# Antibody side chains at a maleylacetoacetate isomerase interface

The target was maleylacetoacetate isomerase from Gammaproteobacteria, and the binder was an antibody Fv. All structures and outcomes here are model predictions, untested by experiment.

Target sequence: MLLYDYSKSTAAYRVRIALGLKGLTYQRETVSLLDKHQHSDAYRSLNPAGLVPTLVDGDVTLSQSLAIIEYLDERYPQVKLLPSDPVQKAQCRSLALDIACDVHPLNNLRVLQYLTGPFGHSDDDKITWYHHWLKQGFDGLEAKLQGLDSSFIGGEAPNLADICLVAQLFNARRFAFDLTAYPTLTRIESQCQALDAFIQAHPDKS

Starting design: VH: QVQLQQSGTELVMPGASVKMSCKASGYGLIFAIIHWVKQRPGQGLEWIGSIFLFLRSTSHNEKFKGKATLTVDESSSTAYMQLSSLTSEDSAVYFCSRNGKPGDHDRYWGQGTSVTVSS VL: DIVLTQSPAILSVSPGERVSFSCRASQNVQGYLHWYQQRTNESPRLIIKYASESASGIPSRFSGSGSGTDFTLSINSVESEDIADYYCQQIFSTPLTFGGGTKLELK

Here is the predicted structure of the unmutated complex.
């Protein structure tokens, strides 16, 4: 099993956490986003969109971190990251997609580069943009989860929503976003970061 | 305005079961998290567990596994707790509480339900 | 389980005095500690959230401080309406736990 990733990629971090929680061994192939290796002919033959991550599992080549995690959850079901009940599963996905659809894409490296390149905006404008969309997403999640007392969104074990949240919080901290208004989200982060799967998947372990 | 109305006093026999209610009003229950807390006469507070309506999930104090069962009826905006195999140690006031409106990190409490297990 | 130890069990004070309530956790709970007031025959009322933030409508004479394992609730000038039991609660990890309480009474 081979994961094409970049250590600080939010989406790639989600997949590393999922692999760790499931106890799956894999090899990493680093795609340097700083050296623009995602645009190489070799990488684009695996993922024409030029985005990380891409998973190769035997004859399966798959992009999109959420699709990869759902594939892993069905293929390797010993440790479930999604509940089996259809309503609970849909609601877990809904929380995960609040990040994966409505926060992360707006703050993806490609968008940031377009702001400072073709649109000619300053680095300060880029940071204001980044923080704005984090605020919109985290305000919504904190409001939905406030008063949650379980260690994880998934209750006694992390689920897909926990994975997406923790990966996004890493990059929120990397961009110096103030998290003091989000005590529920940061409590969940603290609980997740005590788990070996999250510790070993952390970008600083690359 | 968030309000929690709990069911009335229960006088019950040892070994019986009792089911109490906590009706929420004022704001929708979609993201409600309902906590249950026990207080014996003249004693402190003890957390029983909670139910998160959106995920349809429960969190439990191990001490109350098999004693307390938490459910919700979304159509009536009512949370329930059932206590089974009652003993004199179950004689207490039982509170429900919930989270506030989105962005409001306060907690709101029902008035409590008194349960007396007579010998 | 995270054990919260409140001290003293009883505080007897005159109106206008400053009082402090102590809560110690058996494990690090960071800032995830709440304080509740409970008057006789009433439900608990949240007064301090996340160790130091006032709940809505709470008089400014109430304040909270601390982090990690040692927490303090203070009333800088006690009023007669403050006569109650006071509980700390950790909300860091399950099971959620309360301290044993401190009774505030007037001399």
């Amino acid at each position: 099993m081979l994961l094409y990733d970049y250590s600080k990629s939010t989406a790639a971090y989600r997949v590393r956490i999922a692999l760790g929680l499931k106890g799956l061994t894999y090899q990493r192939e680093t795609v340097s986003l700083l050296d623009k290796h995602q645009h190489s002919d070799a990488y684009r033959s695996l993922n024409p969109a030029g985005l990380v991550p891409t998973l190769v599992d035997g004859d399966v080549t798959l992009s999109q971190s959420l699709a990869i995690i759902e594939y892993l959850d069905e293929r390797y079901p010993q440790v479930k990251l999604l509940p089996s009940d259809p309503v609970q599963k849909a609601q877990c996905r809904s929380l995960a997609l609040d990040i994966a659809c409505d926060v992360h894409p707006l703050n993806n490296l490609r968008v940031l580069q377009y702001l400072t390149g073709p649109f000619g905006h300053s680095d300060d404008d880029k940071i204001t943009w980044y923080h704005h969309w984090l605020k919109q997403g985290f305000d919504g999640l904190e409001a939905k989860l406030q008063g949650l007392d379980s260690s994880f969104i998934g209750g006694e074990a992390p689920n897909l929503a926990d994975i997406c949240l923790v990966a996004q919080l890493f990059n929120a901290r990397r961009f110096a976003f103030d998290l003091t208004a989000y005590p529920t989200l940061t409590r969940i982060e603290s609980q997740c970061q005590a788990l070996d799967a999250f510790i070993q998947a952390h970008p600083d372990k690359s | 305005q968030v309000q929690l109305q709990q069911s009335g006093t229960e006088l019950v026999m040892p070994g019986a079961s009792v089911k109490m209610s906590c009706k929420a009003s004022g704001y929708g229950l979609i993201f409600a998290i309902i906590h249950w807390v026990k207080q014996r006469p003249g004693q402190g507070l003890e957390w029983i567990g909670s139910i998160f309506l959106f995920l349809r999930s429960t969190s439990h104090n191990e001490k109350f596994k098999g004693k307390a069962t938490l459910t919700v009826d979304e159509s009536s905006s009512t949370a329930y707790m059932q206590l089974s195999s009652l003993t004199s140690e179950d004689s207490a006031v039982y509170f429900c509480s919930r989270n506030g409106k989105p962005g409001d990190h306060d907690r709101y409490w029902g008035q409590g339900t008194s349960v007396t297990v007579s010998s | 389980d995270i054990v919260l130890t409140q001290s003293p069990a009883i505080l007897s004070v005159s109106p206008g005095e400053r009082v402090s309530f102590s809560c110690r956790a058996s494990q690090n709970v960071q800032g995830y500690l709440h304080w509740y007031q409970q008057r006789t025959n009433e439900s608990p009322r949240l007064i301090i959230k996340y160790a130091s933030e006032s709940a809505s409508g709470i008089p400014s004479r109430f304040s909270g401080s601390g982090s990690g394992t040692d927490f303090t609730l203070s009333i800088n000038s006690v009023e007669s309406e403050d006569i109650a039991d006071y509980y700390c609660q950790q909300i860091f990890s399950t099971p959620l736990t309360f301290g044993g309480g401190t009774k505030l009474e007037l001399k």

Numbering runs sequentially along each chain. Residues labelled heavy or light belong to the antibody, and all others to the target.

The starting Fv sat across several helices and a loop containing Gly147, Leu148 and Asp149. Heavy CDR-H1 met this loop, CDR-H2 reached the helix bearing Gln88, Gln91 and Leu95, and CDR-H3 lay along Glu142, Ala143 and Gln146. The light chain mainly covered the helix from Pro183 to Gln191. Each trial was compared with the parent, the best design up to that point.

## Trial 1: light Y50Q

Light Y50Q, in CDR-L2, sharply decreased predicted affinity. Light Tyr50 had packed against Pro183, and with glutamine the complex could not be modelled reliably. Aromatic faces stack well on proline rings, so a flexible amide was probably an inadequate substitute.

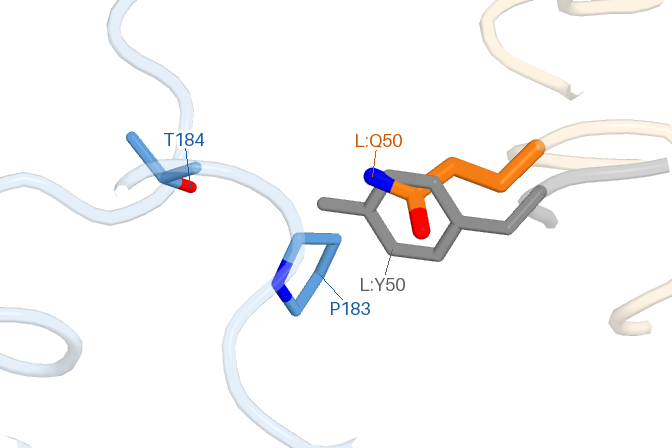
Light Y50Q near Pro183 and Thr184, with the old side chain gray, the new one orange and target residues blue. In every panel, a dashed line is a polar contact in that particular model; only those that persist from model to model count as bonds in the text.

## Trial 2: heavy D104N

Heavy D104N, in CDR-H3, left computed binding about level, and the parent stayed. Heavy Asp104 had hydrogen-bonded to Gln146 through its backbone, whereas asparagine only grazed that residue. Elsewhere, heavy Arg107 gained a salt bridge to Asp149, while heavy Ser50 lost its bond to Asp149 and heavy Arg56 let go of Val87 and Gln88. These changes may have offset one another.

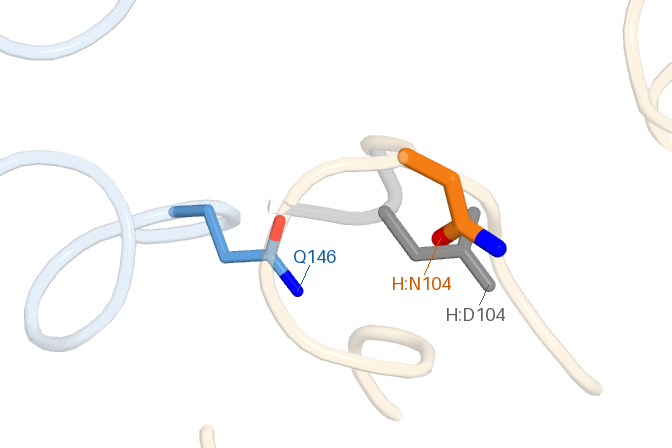
Heavy D104N beside Gln146.

## Trial 3: heavy H35K

Heavy H35K, in CDR-H1, increased predicted affinity and became the parent. Heavy His35 had hydrogen-bonded to Asp149 and the Gly147 backbone. Lysine kept the backbone bond and the packing on Asp149, and formed a salt bridge with its carboxylate. Histidine is mostly neutral at physiological pH, so a full positive charge probably suited this acidic spot better, even though heavy His105 slipped off Pro183.

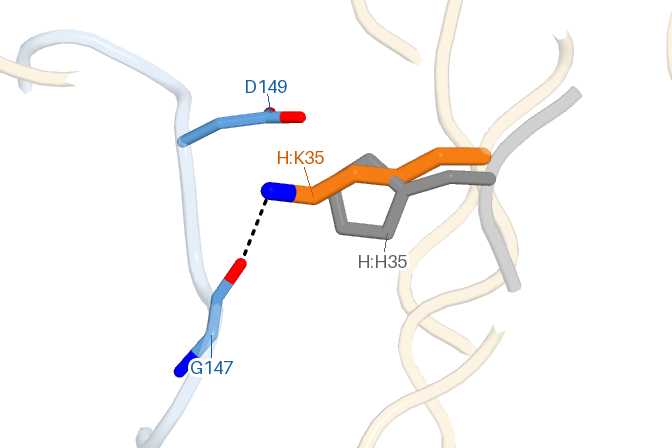
Heavy H35K with Gly147 and Asp149.

## Trial 4: heavy N99Q

Heavy N99Q, in CDR-H3, was predicted to be harmless but was not adopted. Both amides hydrogen-bonded to the Gln146 backbone, and the longer glutamine also packed against that residue. Packing shifted elsewhere too, with no net benefit. Either length apparently served.

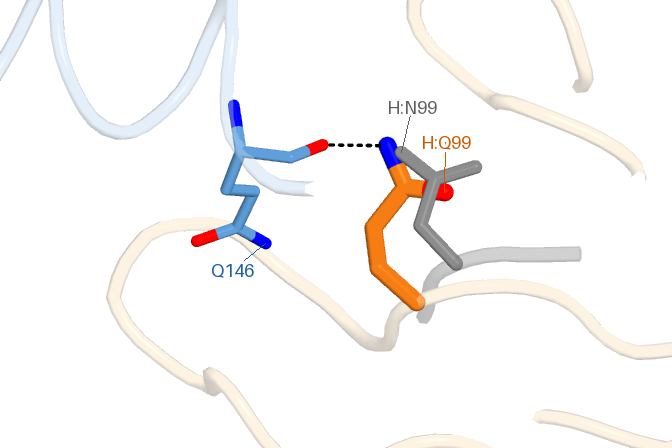
Heavy N99Q next to Gln146.

## Trial 5: heavy R107Q

Computed binding hardly moved with heavy R107Q, also in CDR-H3, so the arginine stayed. It had only brushed Gly147, and glutamine made no persistent contact, although heavy His105 gained a hydrogen bond to Gln146. This peripheral charge seemed dispensable.

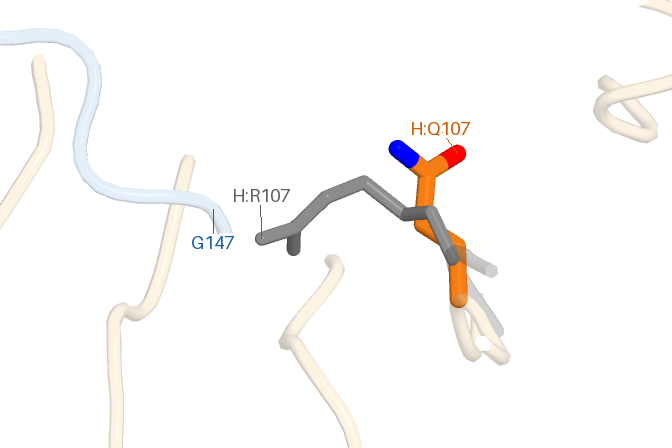
Heavy R107Q near Gly147.

## Trial 6: heavy L55S

Heavy L55S, in CDR-H2, gave a much poorer predicted binder. Heavy Leu55 had nestled against Gln91, Leu95 and Ile153 while its backbone hydrogen-bonded to Gln88. Serine merely skimmed the two glutamines. It was probably too small and polar to cover the hydrophobic patch, and the backbone bond disappeared along with the packing.

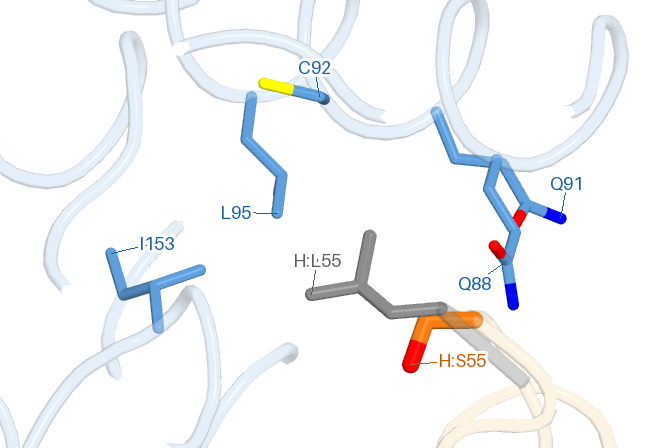
Heavy L55S among Gln88, Gln91, Cys92, Leu95 and Ile153.

## Trial 7: heavy L55D

With heavy L55D, computed binding fell steeply. The leucine's contacts gave way to a complex with no dependable placement. Aspartate is branched like leucine, but burying its charge beside Leu95 and Ile153 would be costly. Together with the serine result, this suggested a need for nonpolar bulk, and the leucine remained.

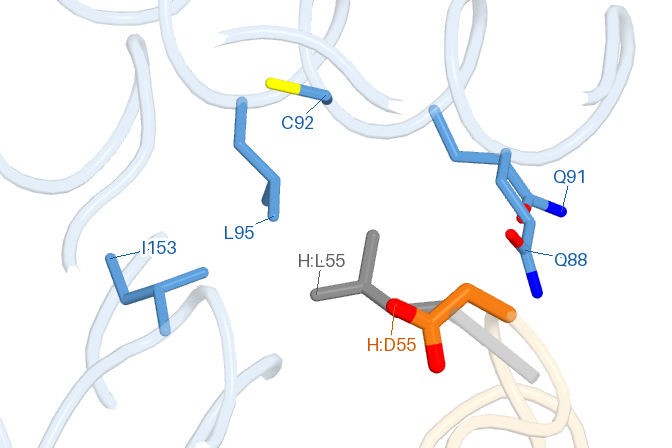
Heavy L55D among Gln88, Gln91, Cys92, Leu95 and Ile153.

## Trial 8: light L96M

Light L96M, in CDR-L3, made little difference to predicted affinity and was set aside. Methionine packed on Asp149 as leucine had, and heavy Trp47 gained packing and a hydrogen bond there. The two similarly sized nonpolar side chains appeared interchangeable.

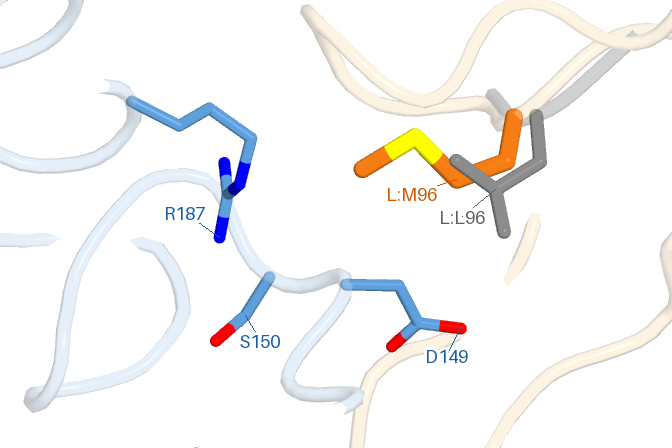
Light L96M near Asp149, Ser150 and Arg187.

## Trial 9: heavy G103Q

Heavy G103Q, in CDR-H3, was neither a better nor a poorer predicted binder, leaving the parent in place. In that parent, heavy Gly103 made only glancing contact with Ala143 and Gln146. Glutamine found no lasting partner, so the loop seemed to accommodate a side chain without using it.

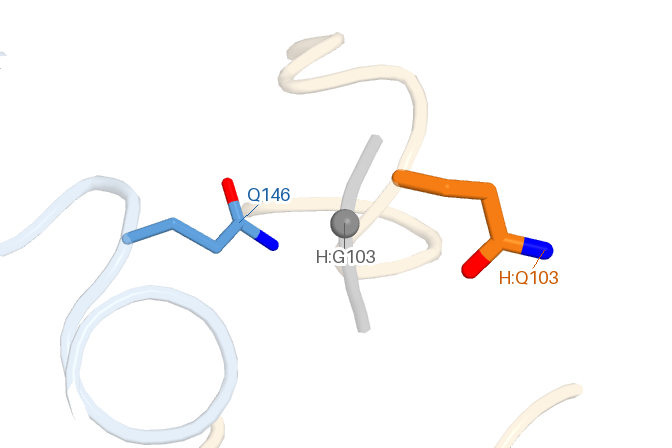
Heavy G103Q near Gln146.

## Trial 10: heavy H105Y

Computed binding went up with heavy H105Y, in CDR-H3, and the swap was carried forward. The parent's heavy His105 had only marginal contact with Gln146. Tyrosine packed against Glu142, Gln146 and Pro183 and hydrogen-bonded to Glu142, while light Thr94 gained packing on Ser150. The larger ring probably helped by spanning two helices and bringing a hydroxyl within reach of the carboxylate.

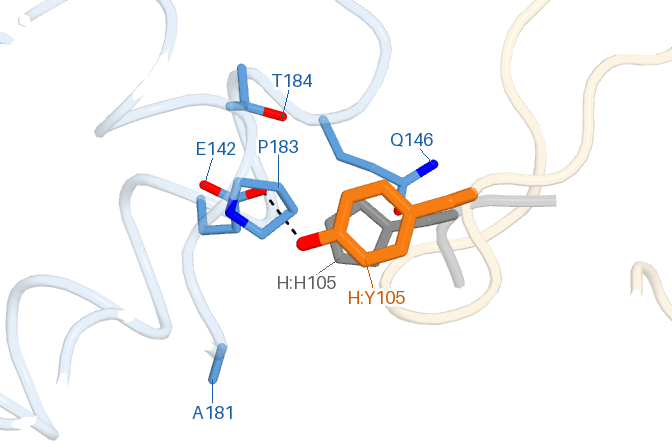
Heavy H105Y with Glu142, Gln146, Ala181, Pro183 and Thr184.

## Trial 11: heavy P102S

Heavy P102S, in CDR-H3, was predicted to be very harmful and was dropped. Heavy Pro102 had rested on Ala143, and the serine variant could not be placed with confidence. That small contact alone hardly explained the loss. Proline restricts the backbone, so it may also have held the loop in shape against Gln146.

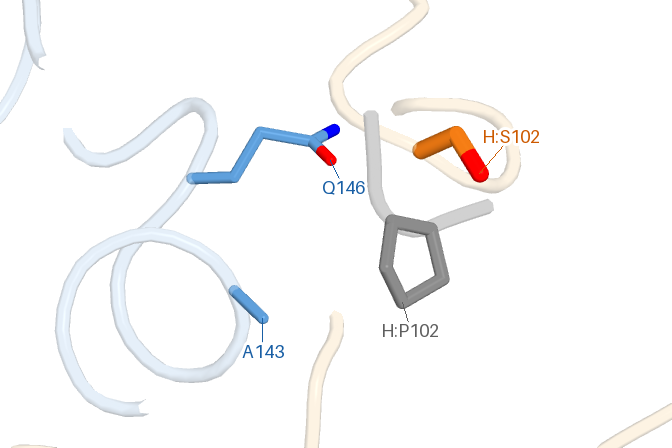
Heavy P102S laid onto the earlier design's pose, beside Ala143 and Gln146.

## Trial 12: heavy Y105F

Predicted affinity decreased with heavy Y105F, so the tyrosine was retained. Phenylalanine lost the hydrogen bond to Glu142 and the packing on Glu142 and Pro183, keeping only a faint touch on Gln146. Other losses included the salt bridges from heavy Lys35 to Asp149 and heavy Lys65 to Glu156. Since this swap removed only the hydroxyl, that group probably anchored the ring.

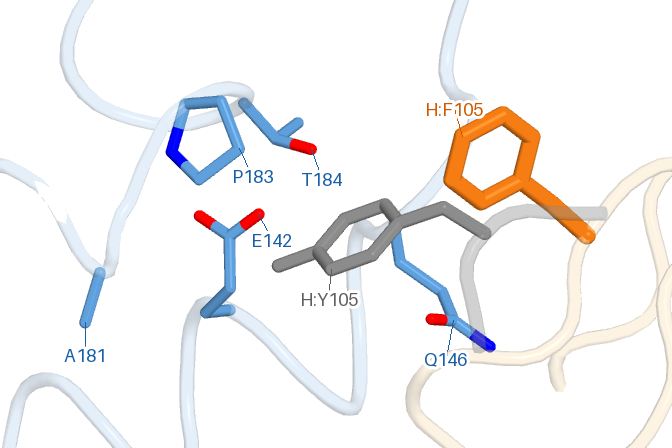
Heavy Y105F with Glu142, Gln146, Ala181, Pro183 and Thr184.

## Trial 13: heavy I33G

Heavy I33G, in CDR-H1, produced a better predicted binder and became the parent. Heavy Ile33 had packed on Gly147 and Leu148, whereas glycine scarcely reached Gly147. Around it, heavy Ser50 gained packing on Asp149, heavy Phe52 packed on Gly147, and the heavy Phe54 backbone bonded to Gln91. Heavy Leu55 lost contact with Cys92 and Leu95, and heavy Ser57 lost a bond to the Ile153 backbone. Removing a branched side chain may have let the target loop settle against neighboring antibody residues, though the mixed contact changes left the cause uncertain.

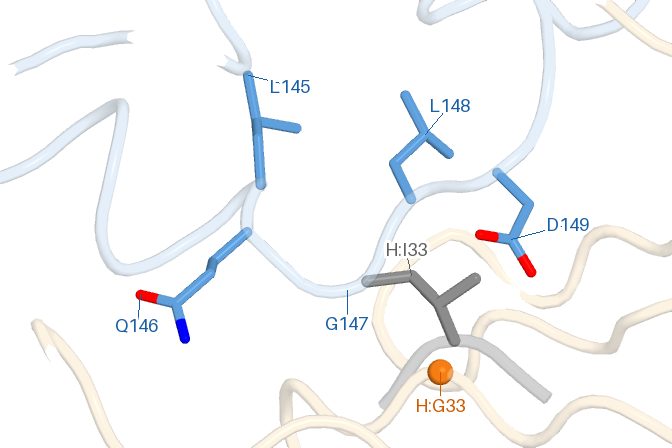
Heavy I33G beside the stretch from Leu145 to Asp149.

## Trial 14: light F92W

Light F92W, in CDR-L3, was neutral for computed binding and was not kept. Like phenylalanine, tryptophan packed on Ser190 and Gln191 and bonded to Gln191 through its backbone. It also reached Arg187, but phenylalanine apparently already covered the useful surface.

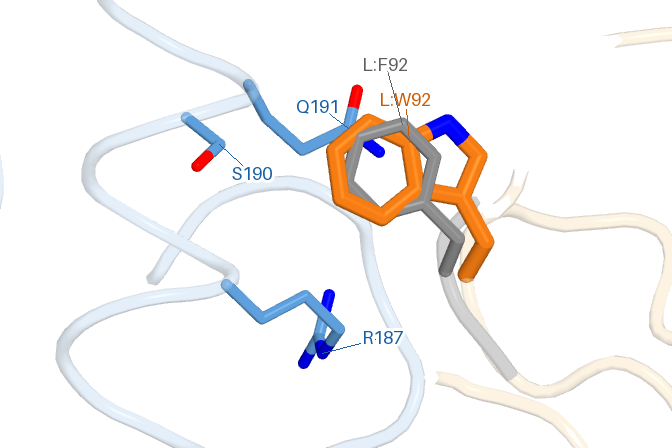
Light F92W against Arg187, Ser190 and Gln191.

## Trial 15: heavy G100E

Predicted affinity was essentially unchanged by heavy G100E, in CDR-H3, and the parent stood. Glycine had lain at the fringe of Gln146, and glutamate made no stable target contact. Heavy Lys35 gained packing on Asp149, while heavy Gly103 lost its backbone bond to Gln146 and heavy Tyr105 its packing on Glu142 and Pro183. The contacts did not explain why those losses cost so little.

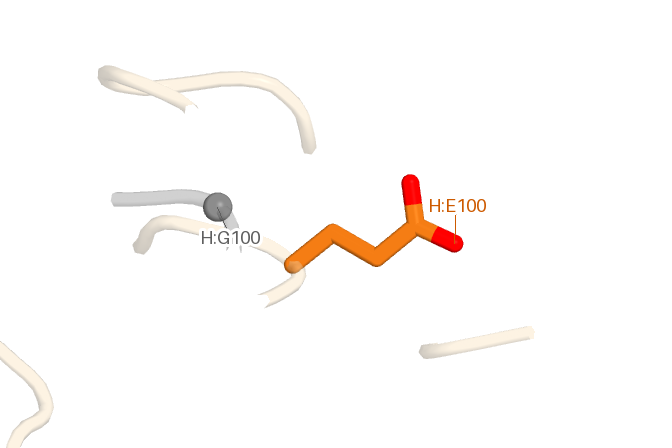
Heavy G100E, with no target residue close enough to be drawn.

## The final design

The best design carried heavy I33G/H35K/H105Y with the original light chain. It was a far better predicted binder than the start, and its interface was modelled with confidence.

Final design: VH: QVQLQQSGTELVMPGASVKMSCKASGYGLIFAGIKWVKQRPGQGLEWIGSIFLFLRSTSHNEKFKGKATLTVDESSSTAYMQLSSLTSEDSAVYFCSRNGKPGDYDRYWGQGTSVTVSS VL: DIVLTQSPAILSVSPGERVSFSCRASQNVQGYLHWYQQRTNESPRLIIKYASESASGIPSRFSGSGSGTDFTLSINSVESEDIADYYCQQIFSTPLTFGGGTKLELK

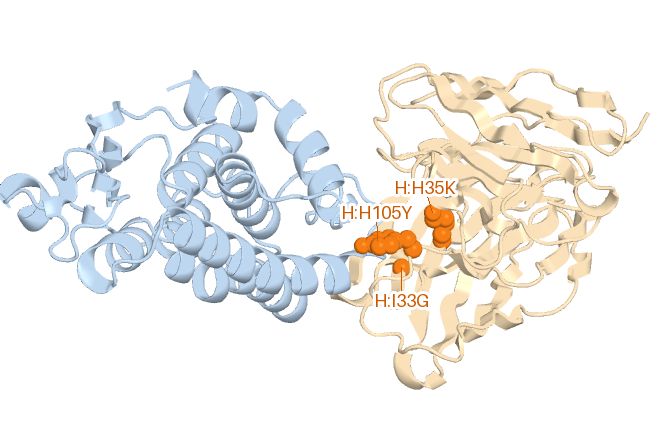
The whole final complex, with the target pale blue, the binder pale orange and side chains that differ from the start as orange spheres.

## What the target wanted

The predictions favored a positive charge at heavy 35 to pair with Asp149, and glycine over isoleucine at heavy 33, facing Gly147. At heavy 105 they favored tyrosine, with its ring between Gln146 and Pro183 and its hydroxyl available to Glu142. They also favored keeping leucine at heavy 55 by Gln91 and Ile153, proline at heavy 102 on Ala143, and tyrosine at light 50 on Pro183. Heavy Phe52, heavy Phe54 and light Tyr32 supplied further modelled packing but were never varied.

Heavy 99, 100, 103, 104 and 107 and light 92 and 96 tolerated the swaps tried, and extra contacts there brought no predicted gain. The changes to avoid, according to the models, were small polar or acidic residues at heavy 55, polar replacements for the rings at heavy 102 and light 50, and removal of the hydroxyl at heavy 105.